# Designing a minibinder for a Pedobacter XRE-family regulator

The target is a transcriptional regulator with an XRE-family HTH domain, from Pedobacter.

Target sequence: MKTNVEIGLKPKSPFSTNLKWFRENERISQAALAEKIGSNQKNIAAYESGRAYAPYDILIKMADTFGIKVDELIRDFNSKKSIRDFNPMN

Starting binder: SYEVNIVVFIDPKYIKDYKPGDPELMRKFRESAREIARQVDQLMEDHVRQGGKLSRAELLRLIQRIIENVLRPLMKDPDDPKLDIRIGIRKLN

Backbone model:
Amino acid sequence: MKTNVEIGLKPKSPFSTNLKWFRENERISQAALAEKIGSNQKNIAAYESGRAYAPYDILIKMADTFGIKVDELIRDFNSKKSIRDFNPMN
Amino acid sequence: SYEVNIVVFIDPKYIKDYKPGDPELMRKFRESAREIARQVDQLMEDHVRQGGKLSRAELLRLIQRIIENVLRPLMKDPDDPKLDIRIGIRKLN
Repeated sequence: MKTNVEIGLKPKSPFSTNLKWFRENERISQAALAEKIGSNQKNIAAYESGRAYAPYDILIKMADTFGIKVDELIRDFNSKKSIRDFNPMN
Repeated sequence: SYEVNIVVFIDPKYIKDYKPGDPELMRKFRESAREIARQVDQLMEDHVRQGGKLSRAELLRLIQRIIENVLRPLMKDPDDPKLDIRIGIRKLN
């Protein structure tokens, strides 16, 4: 059994929150994600911290990498107190 | 066996006695993360030992309860902690 737990302050934007979640759920580093989508680690860090937004083409590449729709990256889950299973069959 | 990935996001406005940059809060987050991991590992070991009979939805509900119980002391409203809980469960070979 291997359970990994991270607890942190909620980033101000849904995109930042969702990006961090999907990346950590896939167990890949910011640098590894950046390489897959044609970006760099500093951009991924800025997106996850809420200091910058991703351009549309980067959003599409992120969604493709995670096997999800762009909507799942940008919509706000914080308005509902509920559990999400974001990768049940990866 | 299973790999379980949990991320909990907490809006500062729901944290008891929140102070920006409080290192004691970060220590409490790390301690809580370790305790949640320990209890979820035990839950998943028991699930496997008992023949894997719990559904995915039942497992998610039990994991959520563990998370809420461990974090409740840090929250302003213990009856409604307002946690943003994200759980991924991956079955391993």

All structures and binding outcomes here are computed predictions, with nothing measured at the bench.

## Step 1: p.Asp41Leu and p.Ile87Glu

Together, p.Asp41Leu and p.Ile87Glu are predicted to be neutral, so the starting binder stays the reference. In the binder's first helix, Asp41 hydrogen-bonds to target Thr3, whereas leucine leans on target Met1. On the second strand, Glu87 keeps isoleucine's contact with target Ile83 but loses the backbone bond to target Arg84. Those hydrogen bonds seem dispensable, although opposing effects could be cancelling.

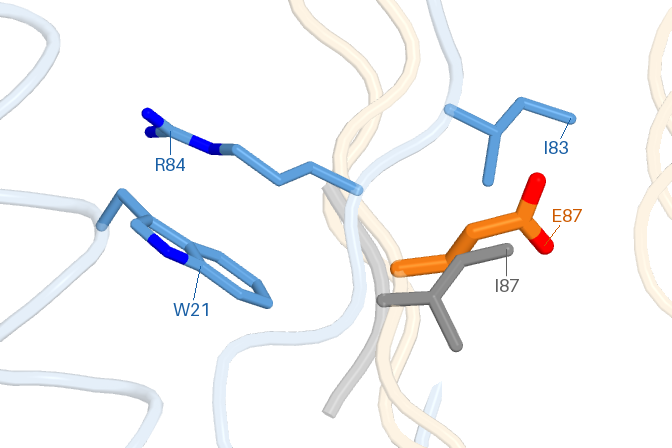
The p.Ile87Glu swap near target Trp21, Ile83 and Arg84, with the old side chain gray, the new one orange and target residues blue. Dashes in these pictures mark polar contacts in a single prediction; the text follows the consensus of the predictions, so the two can differ.

## Step 2: p.Ala33Leu and p.Glu68Asp

The pair p.Ala33Leu and p.Glu68Asp is expected to hurt. Ala33, in the first helix, sits against target Val5 and Ile7, while Glu68, in the second, has no consistent partner on the target. The variant cannot be placed reliably. Leucine may overfill a space suited to a methyl group, but neither swap is tested alone.

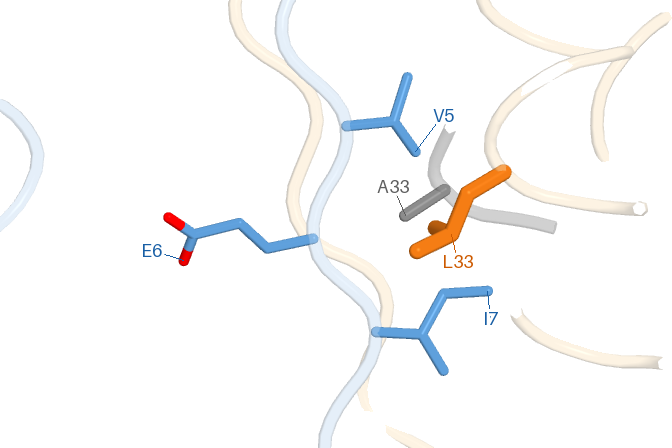
The p.Ala33Leu swap beside target Val5, Glu6 and Ile7.

## Step 3: p.Glu3Arg and p.Phe9Tyr

Combining p.Glu3Arg with p.Phe9Tyr, both on the first strand, is predicted to make little difference. Arg3 turns a salt bridge with target Arg27 into a meeting of like charges. Tyr9 keeps phenylalanine's contacts with target Lys10, Pro11 and Thr17, trading Lys20 for Gly8. The salt bridge apparently matters little, unless the tyrosine compensates.

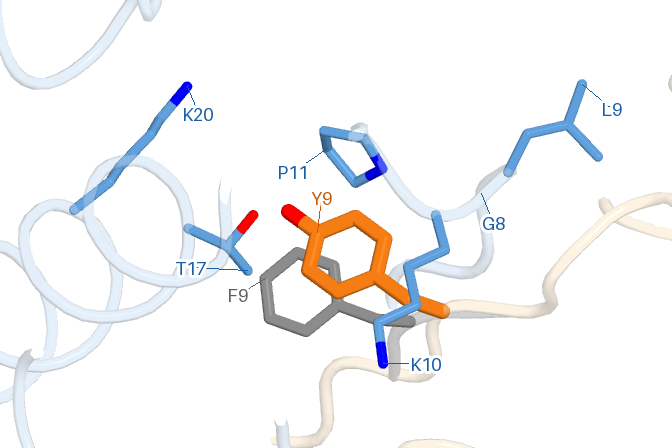
The p.Phe9Tyr swap among target Gly8, Leu9, Lys10, Pro11, Thr17 and Lys20.

## Step 4: p.Asp84Glu

The p.Asp84Glu swap is predicted to be neutral. This second-strand position forms a salt bridge with target Lys10, which the longer glutamate preserves while also reaching target Phe77. Either acid can evidently meet the flexible lysine, and the reference is unchanged.

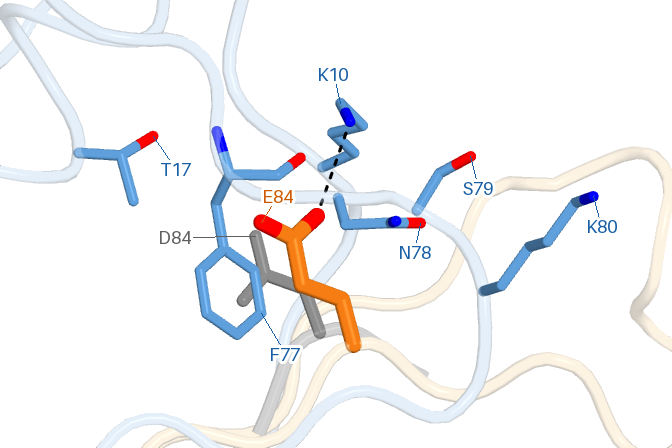
The p.Asp84Glu swap with target Lys10, Thr17, Phe77, Asn78, Ser79 and Lys80.

## Step 5: p.Val8Tyr and p.Arg86Glu

Introducing p.Val8Tyr with p.Arg86Glu is predicted to be deleterious. Val8 pairs its backbone with target Glu6 and Gly8 and rests against target Ile7. Arg86, on the second strand, hydrogen-bonds to target Asn18 and lies against target Trp21, Phe77 and Phe86. No dependable arrangement emerges for the variant. Tyrosine could crowd the paired strands, and glutamate lacks arginine's reach and its favorable chemistry with aromatic rings, so either could be responsible.

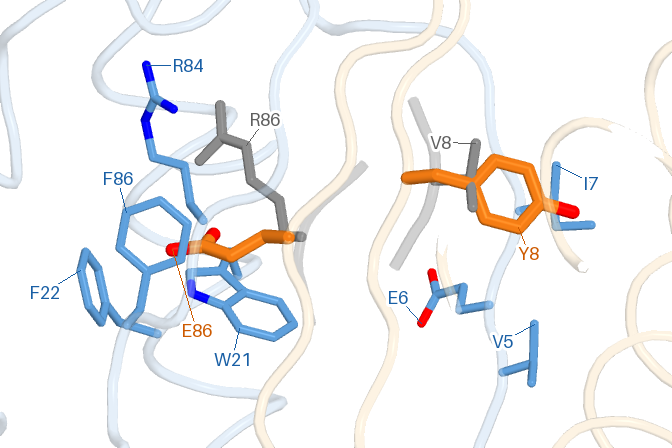
The p.Arg86Glu and p.Val8Tyr variant laid onto the earlier design's pose, with target Val5, Glu6, Ile7, Trp21, Phe22, Arg84 and Phe86.

## Step 6: p.Arg90Lys

With p.Arg90Lys, no real change in binding is expected. Arg90, on the second strand, only grazes target Asn25, Arg27, Asn87 and Asn90, and lysine brushes Asn87 alone. A conservative swap at the rim probably has little to disturb.

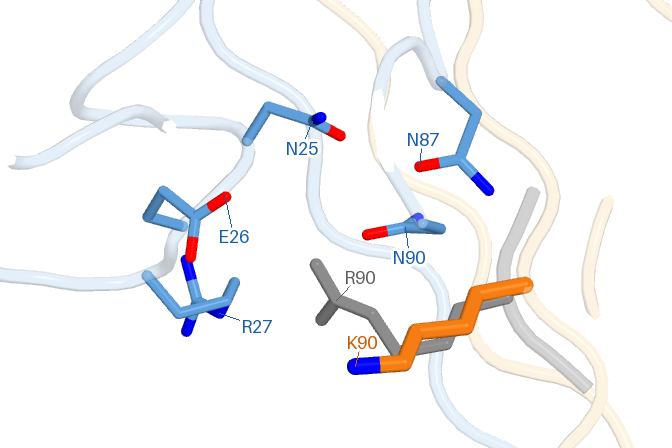
The p.Arg90Lys swap near target Asn25, Glu26, Arg27, Asn87 and Asn90.

## Step 7: p.Val7Arg and p.Phe29Tyr

Making p.Val7Arg and p.Phe29Tyr together is expected to hurt. Val7, on the first strand, touches target Trp21, and Phe29, in the first helix, covers target Ile7, Gly8 and Leu9. The variant's position on the target is uncertain. Both swaps bring polar groups into largely nonpolar contacts, a plausible cost that cannot be assigned to either one.

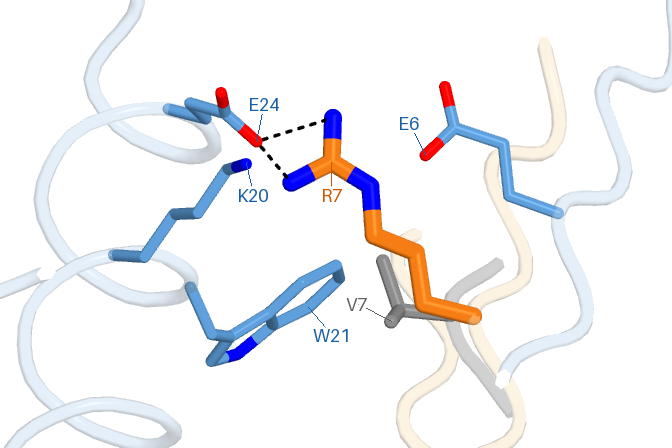
The p.Val7Arg swap with target Glu6, Lys20, Trp21 and Glu24.

## Step 8: p.Leu83Ala

Trimming a loop residue with p.Leu83Ala is predicted to be neutral. Leu83 has no lasting target contact, and alanine just skims target Ser79 and Lys80. Binder Leu71 also slips off target Ile7, at no evident cost.

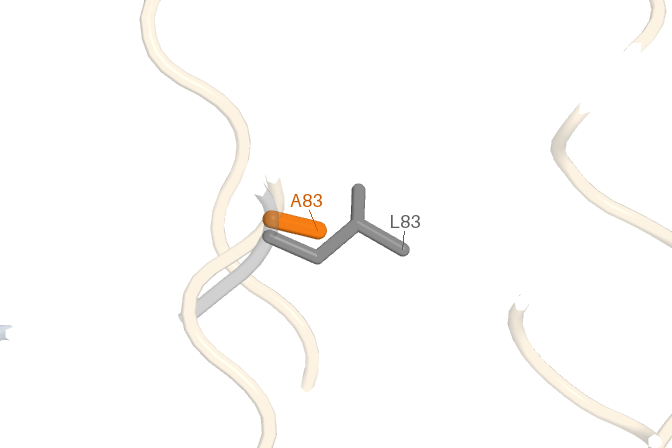
The p.Leu83Ala swap, with no target residue close enough to be drawn.

## Step 9: p.Arg61Phe

The p.Arg61Phe swap is expected neither to help nor to hurt. From the second helix, Arg61 makes only glancing contact with target Ile83, and phenylalanine finds no steady partner. Extra hydrophobic surface presumably earns nothing when it does not meet the target.

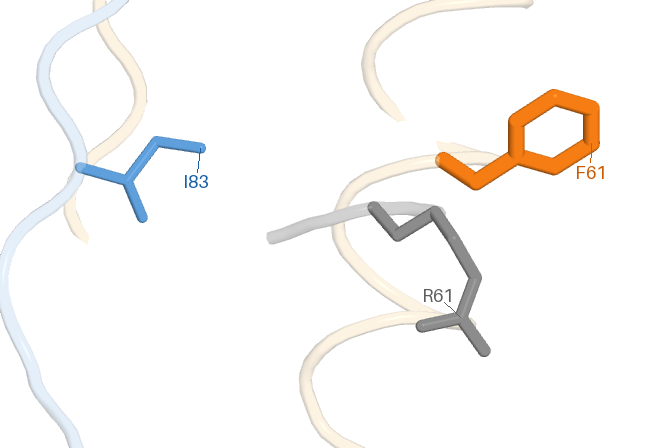
The p.Arg61Phe swap near target Ile83.

## Step 10: p.Ile36Trp

On its own, p.Ile36Trp is predicted to be deleterious. Ile36, in the first helix, sits against target Val5, and with tryptophan there the complex no longer models convincingly. The indole is probably too bulky for the space between helix and target strand.

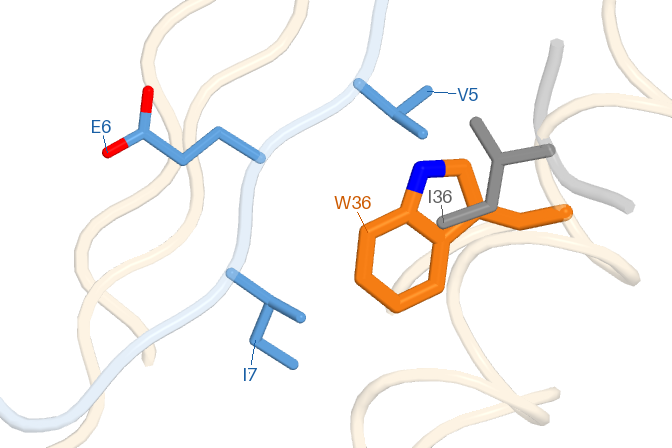
The p.Ile36Trp swap beside target Val5, Glu6 and Ile7.

## Step 11: p.Ile89Thr

The p.Ile89Thr swap is expected to help greatly, and it becomes the new reference. Ile89, on the second strand, only brushes target Asp85, Asn87 and Pro88, whereas threonine settles against target Phe86. On the first strand, binder Asn5 now contacts target Asn25 and hydrogen-bonds to its side chain and backbone. Threonine keeps the β-branching that suits a strand, and its smaller, more polar side chain may let this region seat more closely.

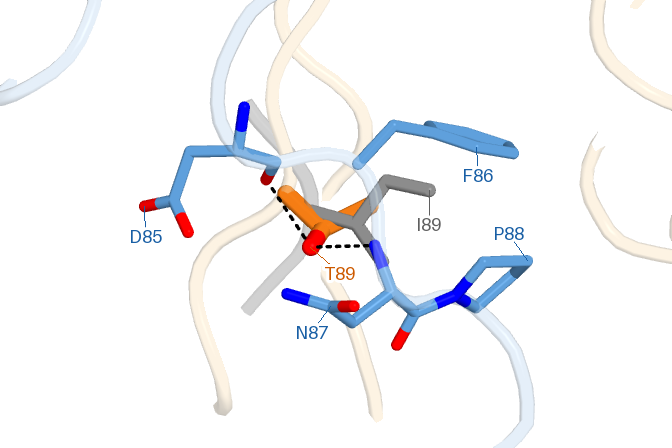
The p.Ile89Thr swap with target Asp85, Phe86, Asn87 and Pro88.

## Step 12: p.Asp84Glu

Repeated on the Thr89 reference, p.Asp84Glu is again predicted to be neutral. The salt bridge to target Lys10 persists. Binder Arg56 gains a hydrogen bond to the backbone of target Asn87, and binder Asn5 leaves target Arg27, with no net effect. Asp84 stays.

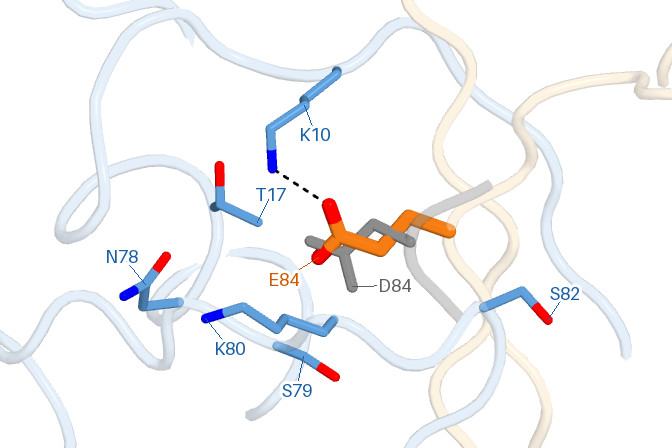
The p.Asp84Glu swap with target Lys10, Thr17, Asn78, Ser79, Lys80 and Ser82.

## Step 13: p.Val8Lys

The single swap p.Val8Lys is predicted to be strongly deleterious. Valine supports the first strand's pairing with target Glu6 and Gly8 and meets target Ile7, while the lysine variant has no trustworthy bound structure. Taken with the tyrosine in step 5, this suggests a need for a compact, nonpolar, strand-favoring residue, though only lysine is tested alone.

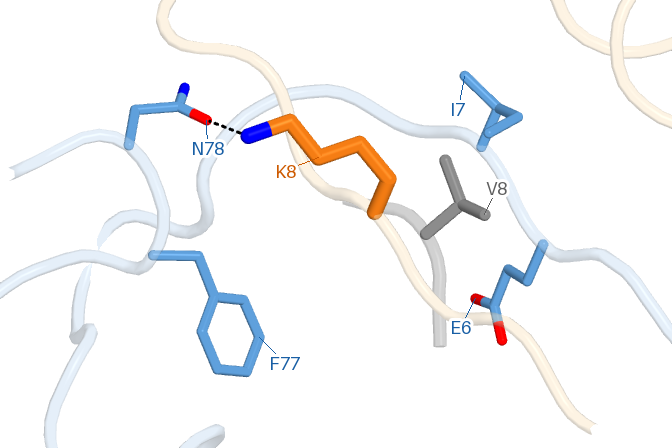
The p.Val8Lys swap with target Glu6, Ile7, Phe77 and Asn78.

## Step 14: p.Gly88Asn

Adding a side chain with p.Gly88Asn is predicted to be beneficial, and the swap joins the reference. Gly88, on the second strand, scarcely reaches the target. Asparagine lies against target Trp21 and Asn25 and hydrogen-bonds to target Asn25 and Asn87. Binder Ile87 gains contact with target Asp85, although binder Asn5 gives up a hydrogen bond to target Asn25. The amide seems to fill a gap while satisfying its polar neighbors.

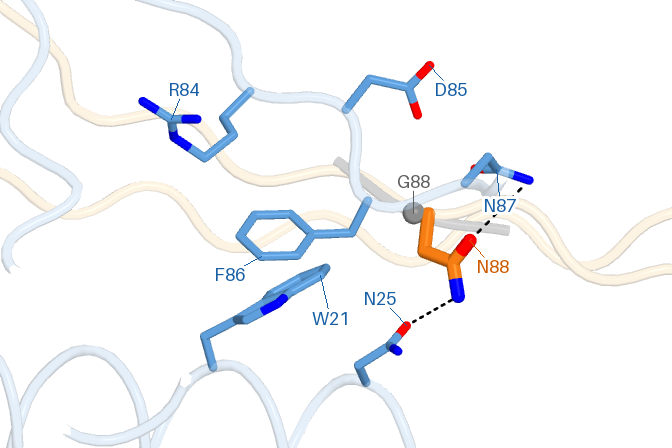
The p.Gly88Asn swap among target Trp21, Asn25, Arg84, Asp85, Phe86 and Asn87.

## Step 15: p.Asp41Thr and p.Ile63His

Paired, p.Asp41Thr and p.Ile63His are expected to help, and both are carried forward. Thr41 keeps aspartate's hydrogen bond to the side chain of target Thr3 but not the backbone one. His63, in the second helix, only grazes target Ile83, as isoleucine does. Elsewhere, binder Ser1 bonds to the backbone of target Met1, binder Glu3 meets target Lys2, and binder Asn5 regains its bond to target Asn25. The gain may come from these small adjustments, but neither swap can be credited separately.

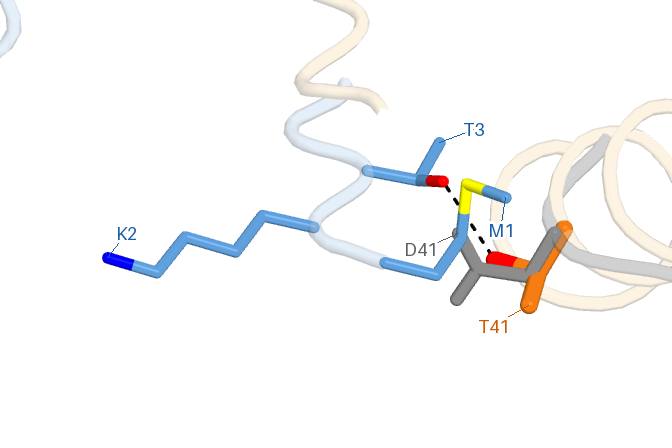
The p.Asp41Thr swap beside target Met1, Lys2 and Thr3.

## Step 16: p.Leu71Arg

The p.Leu71Arg swap is expected to hurt. Leu71 reaches from the second helix to target Ile7, and arginine does not hold that contact. Binder Val8 also loses target Ile7, and binder Met26 loses target Leu9. Since Leu71's contact lapses harmlessly in step 8, the likelier problem is a charge unsettling the surrounding nonpolar cluster.

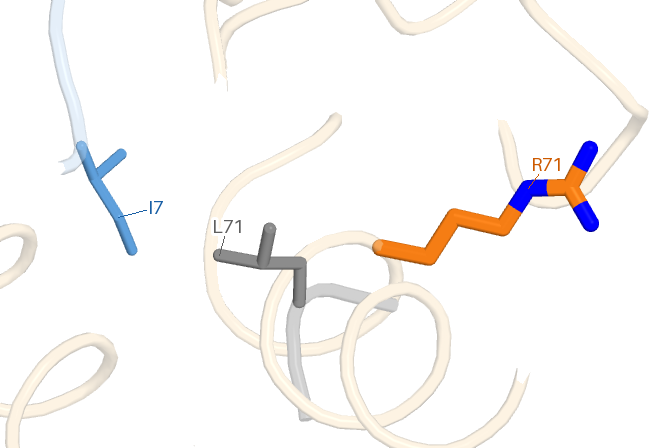
The p.Leu71Arg swap near target Ile7.

## Step 17: p.Ile85His

A strongly deleterious effect is predicted for p.Ile85His. Ile85, on the second strand, pairs its backbone with target Ser82 and Arg84 and lies against target Ser82 and Ile83. Histidine retains the pairing and the Ile83 contact, and even adds a hydrogen bond to the Ser82 backbone, while binder Ser1, Glu3 and Asn5 each lose an interaction. The local contacts do not explain so large a drop; the binder may need isoleucine for its own packing.

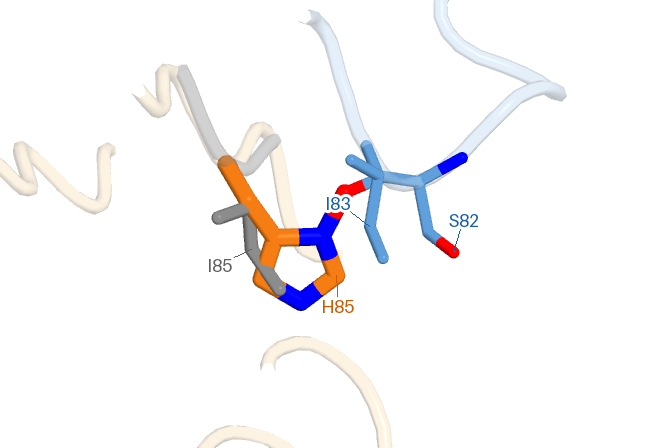
The p.Ile85His swap beside target Ser82 and Ile83.

## Step 18: p.Phe29Leu and p.Arg86Ser

Together, p.Phe29Leu and p.Arg86Ser are expected to hurt badly. Phenylalanine covers target Ile7, Gly8 and Leu9, but leucine hardly reaches Ile7 and Leu9. Serine loses arginine's hydrogen bond to target Asn18 and its contacts with target Trp21 and Phe86, and binder Asn5 lets go of target Asn25. Removing a like charge near target Lys10 does not rescue the variant. Both smaller side chains probably leave gaps, though their shares of the loss are unknown.

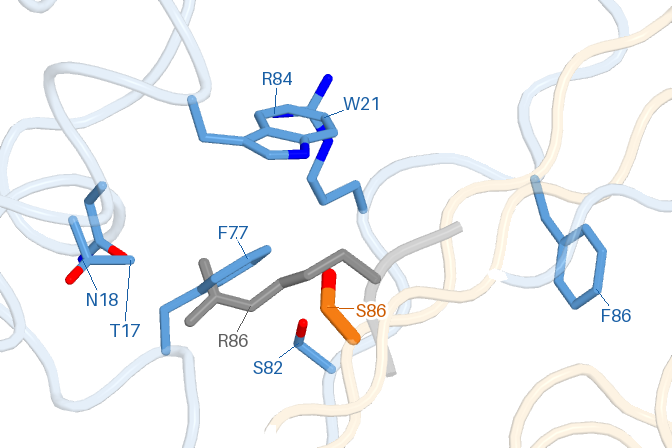
The p.Arg86Ser swap with target Thr17, Asn18, Trp21, Phe77, Ser82, Arg84 and Phe86.

## Step 19: p.Asn88Leu

The p.Asn88Leu swap is predicted to be highly deleterious. In the current reference, Asn88 lies against target Trp21, Asn25 and Phe86 and hydrogen-bonds to the Phe86 backbone. Leucine keeps the packing and extends it to target Asn87 and Pro88, but loses the hydrogen bond. Binder Asn5 and Val7 also lose contact with target Asn25 and Glu24, respectively. With both glycine and leucine faring worse than asparagine, the site seems to need polarity as well as volume.

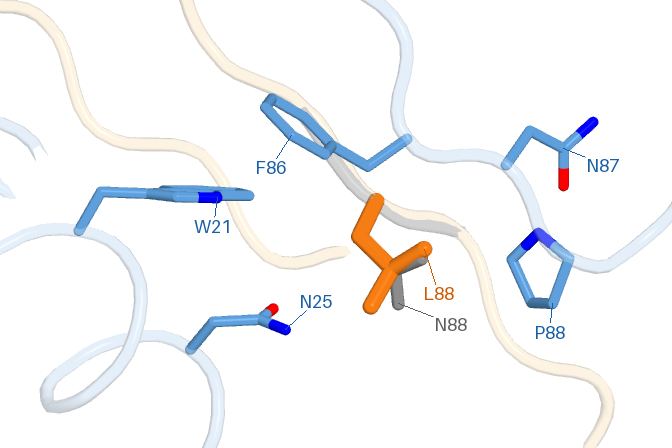
The p.Asn88Leu swap among target Trp21, Asn25, Phe86, Asn87 and Pro88.

## The final design

The best design is the reference from step 15, carrying p.Asp41Thr, p.Ile63His, p.Gly88Asn and p.Ile89Thr. Its interface is modelled with confidence, and it is predicted to bind far better than the starting binder.

Final binder: SYEVNIVVFIDPKYIKDYKPGDPELMRKFRESAREIARQVTQLMEDHVRQGGKLSRAELLRLHQRIIENVLRPLMKDPDDPKLDIRINTRKLN

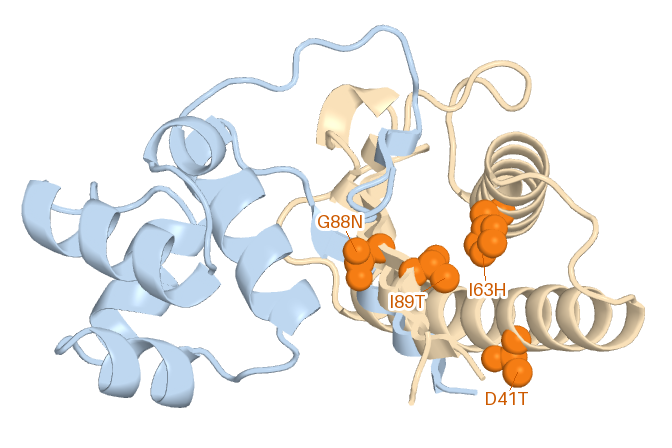
The whole final complex, with the target pale blue, the binder pale orange and side chains that differ from the start as orange spheres.

## What this target wants from a binder

The predictions favor a binder that pairs backbones with two stretches of the target, Lys2 to Lys10 and Ser82 to Phe86. Around the first, they favor well-fitted nonpolar side chains: binder Val8, Ile36 and Leu71, and probably Phe29 and Ala33, which change only alongside other swaps. These enclose target Val5, Ile7 and Leu9, where added charge or bulk fares poorly.

Along the second stretch, the models prefer binder Ile85 to histidine, a hydrogen-bonding Asn88 beside target Trp21 and Asn25, and a small, polar Thr89 by target Phe86. Arg86 appears worth keeping for its reach to target Asn18 and Trp21, although it too is never changed alone. Either acid serves at binder position 84 opposite target Lys10, and Thr41 and His63 are favored as a pair.

Binder positions 61, 83 and 90 tolerate the swaps tried but offer no predicted gain. Above all, the predictions argue against crowding or charging the nonpolar cluster, and against trading the polar fit at position 88 for extra hydrophobic contact.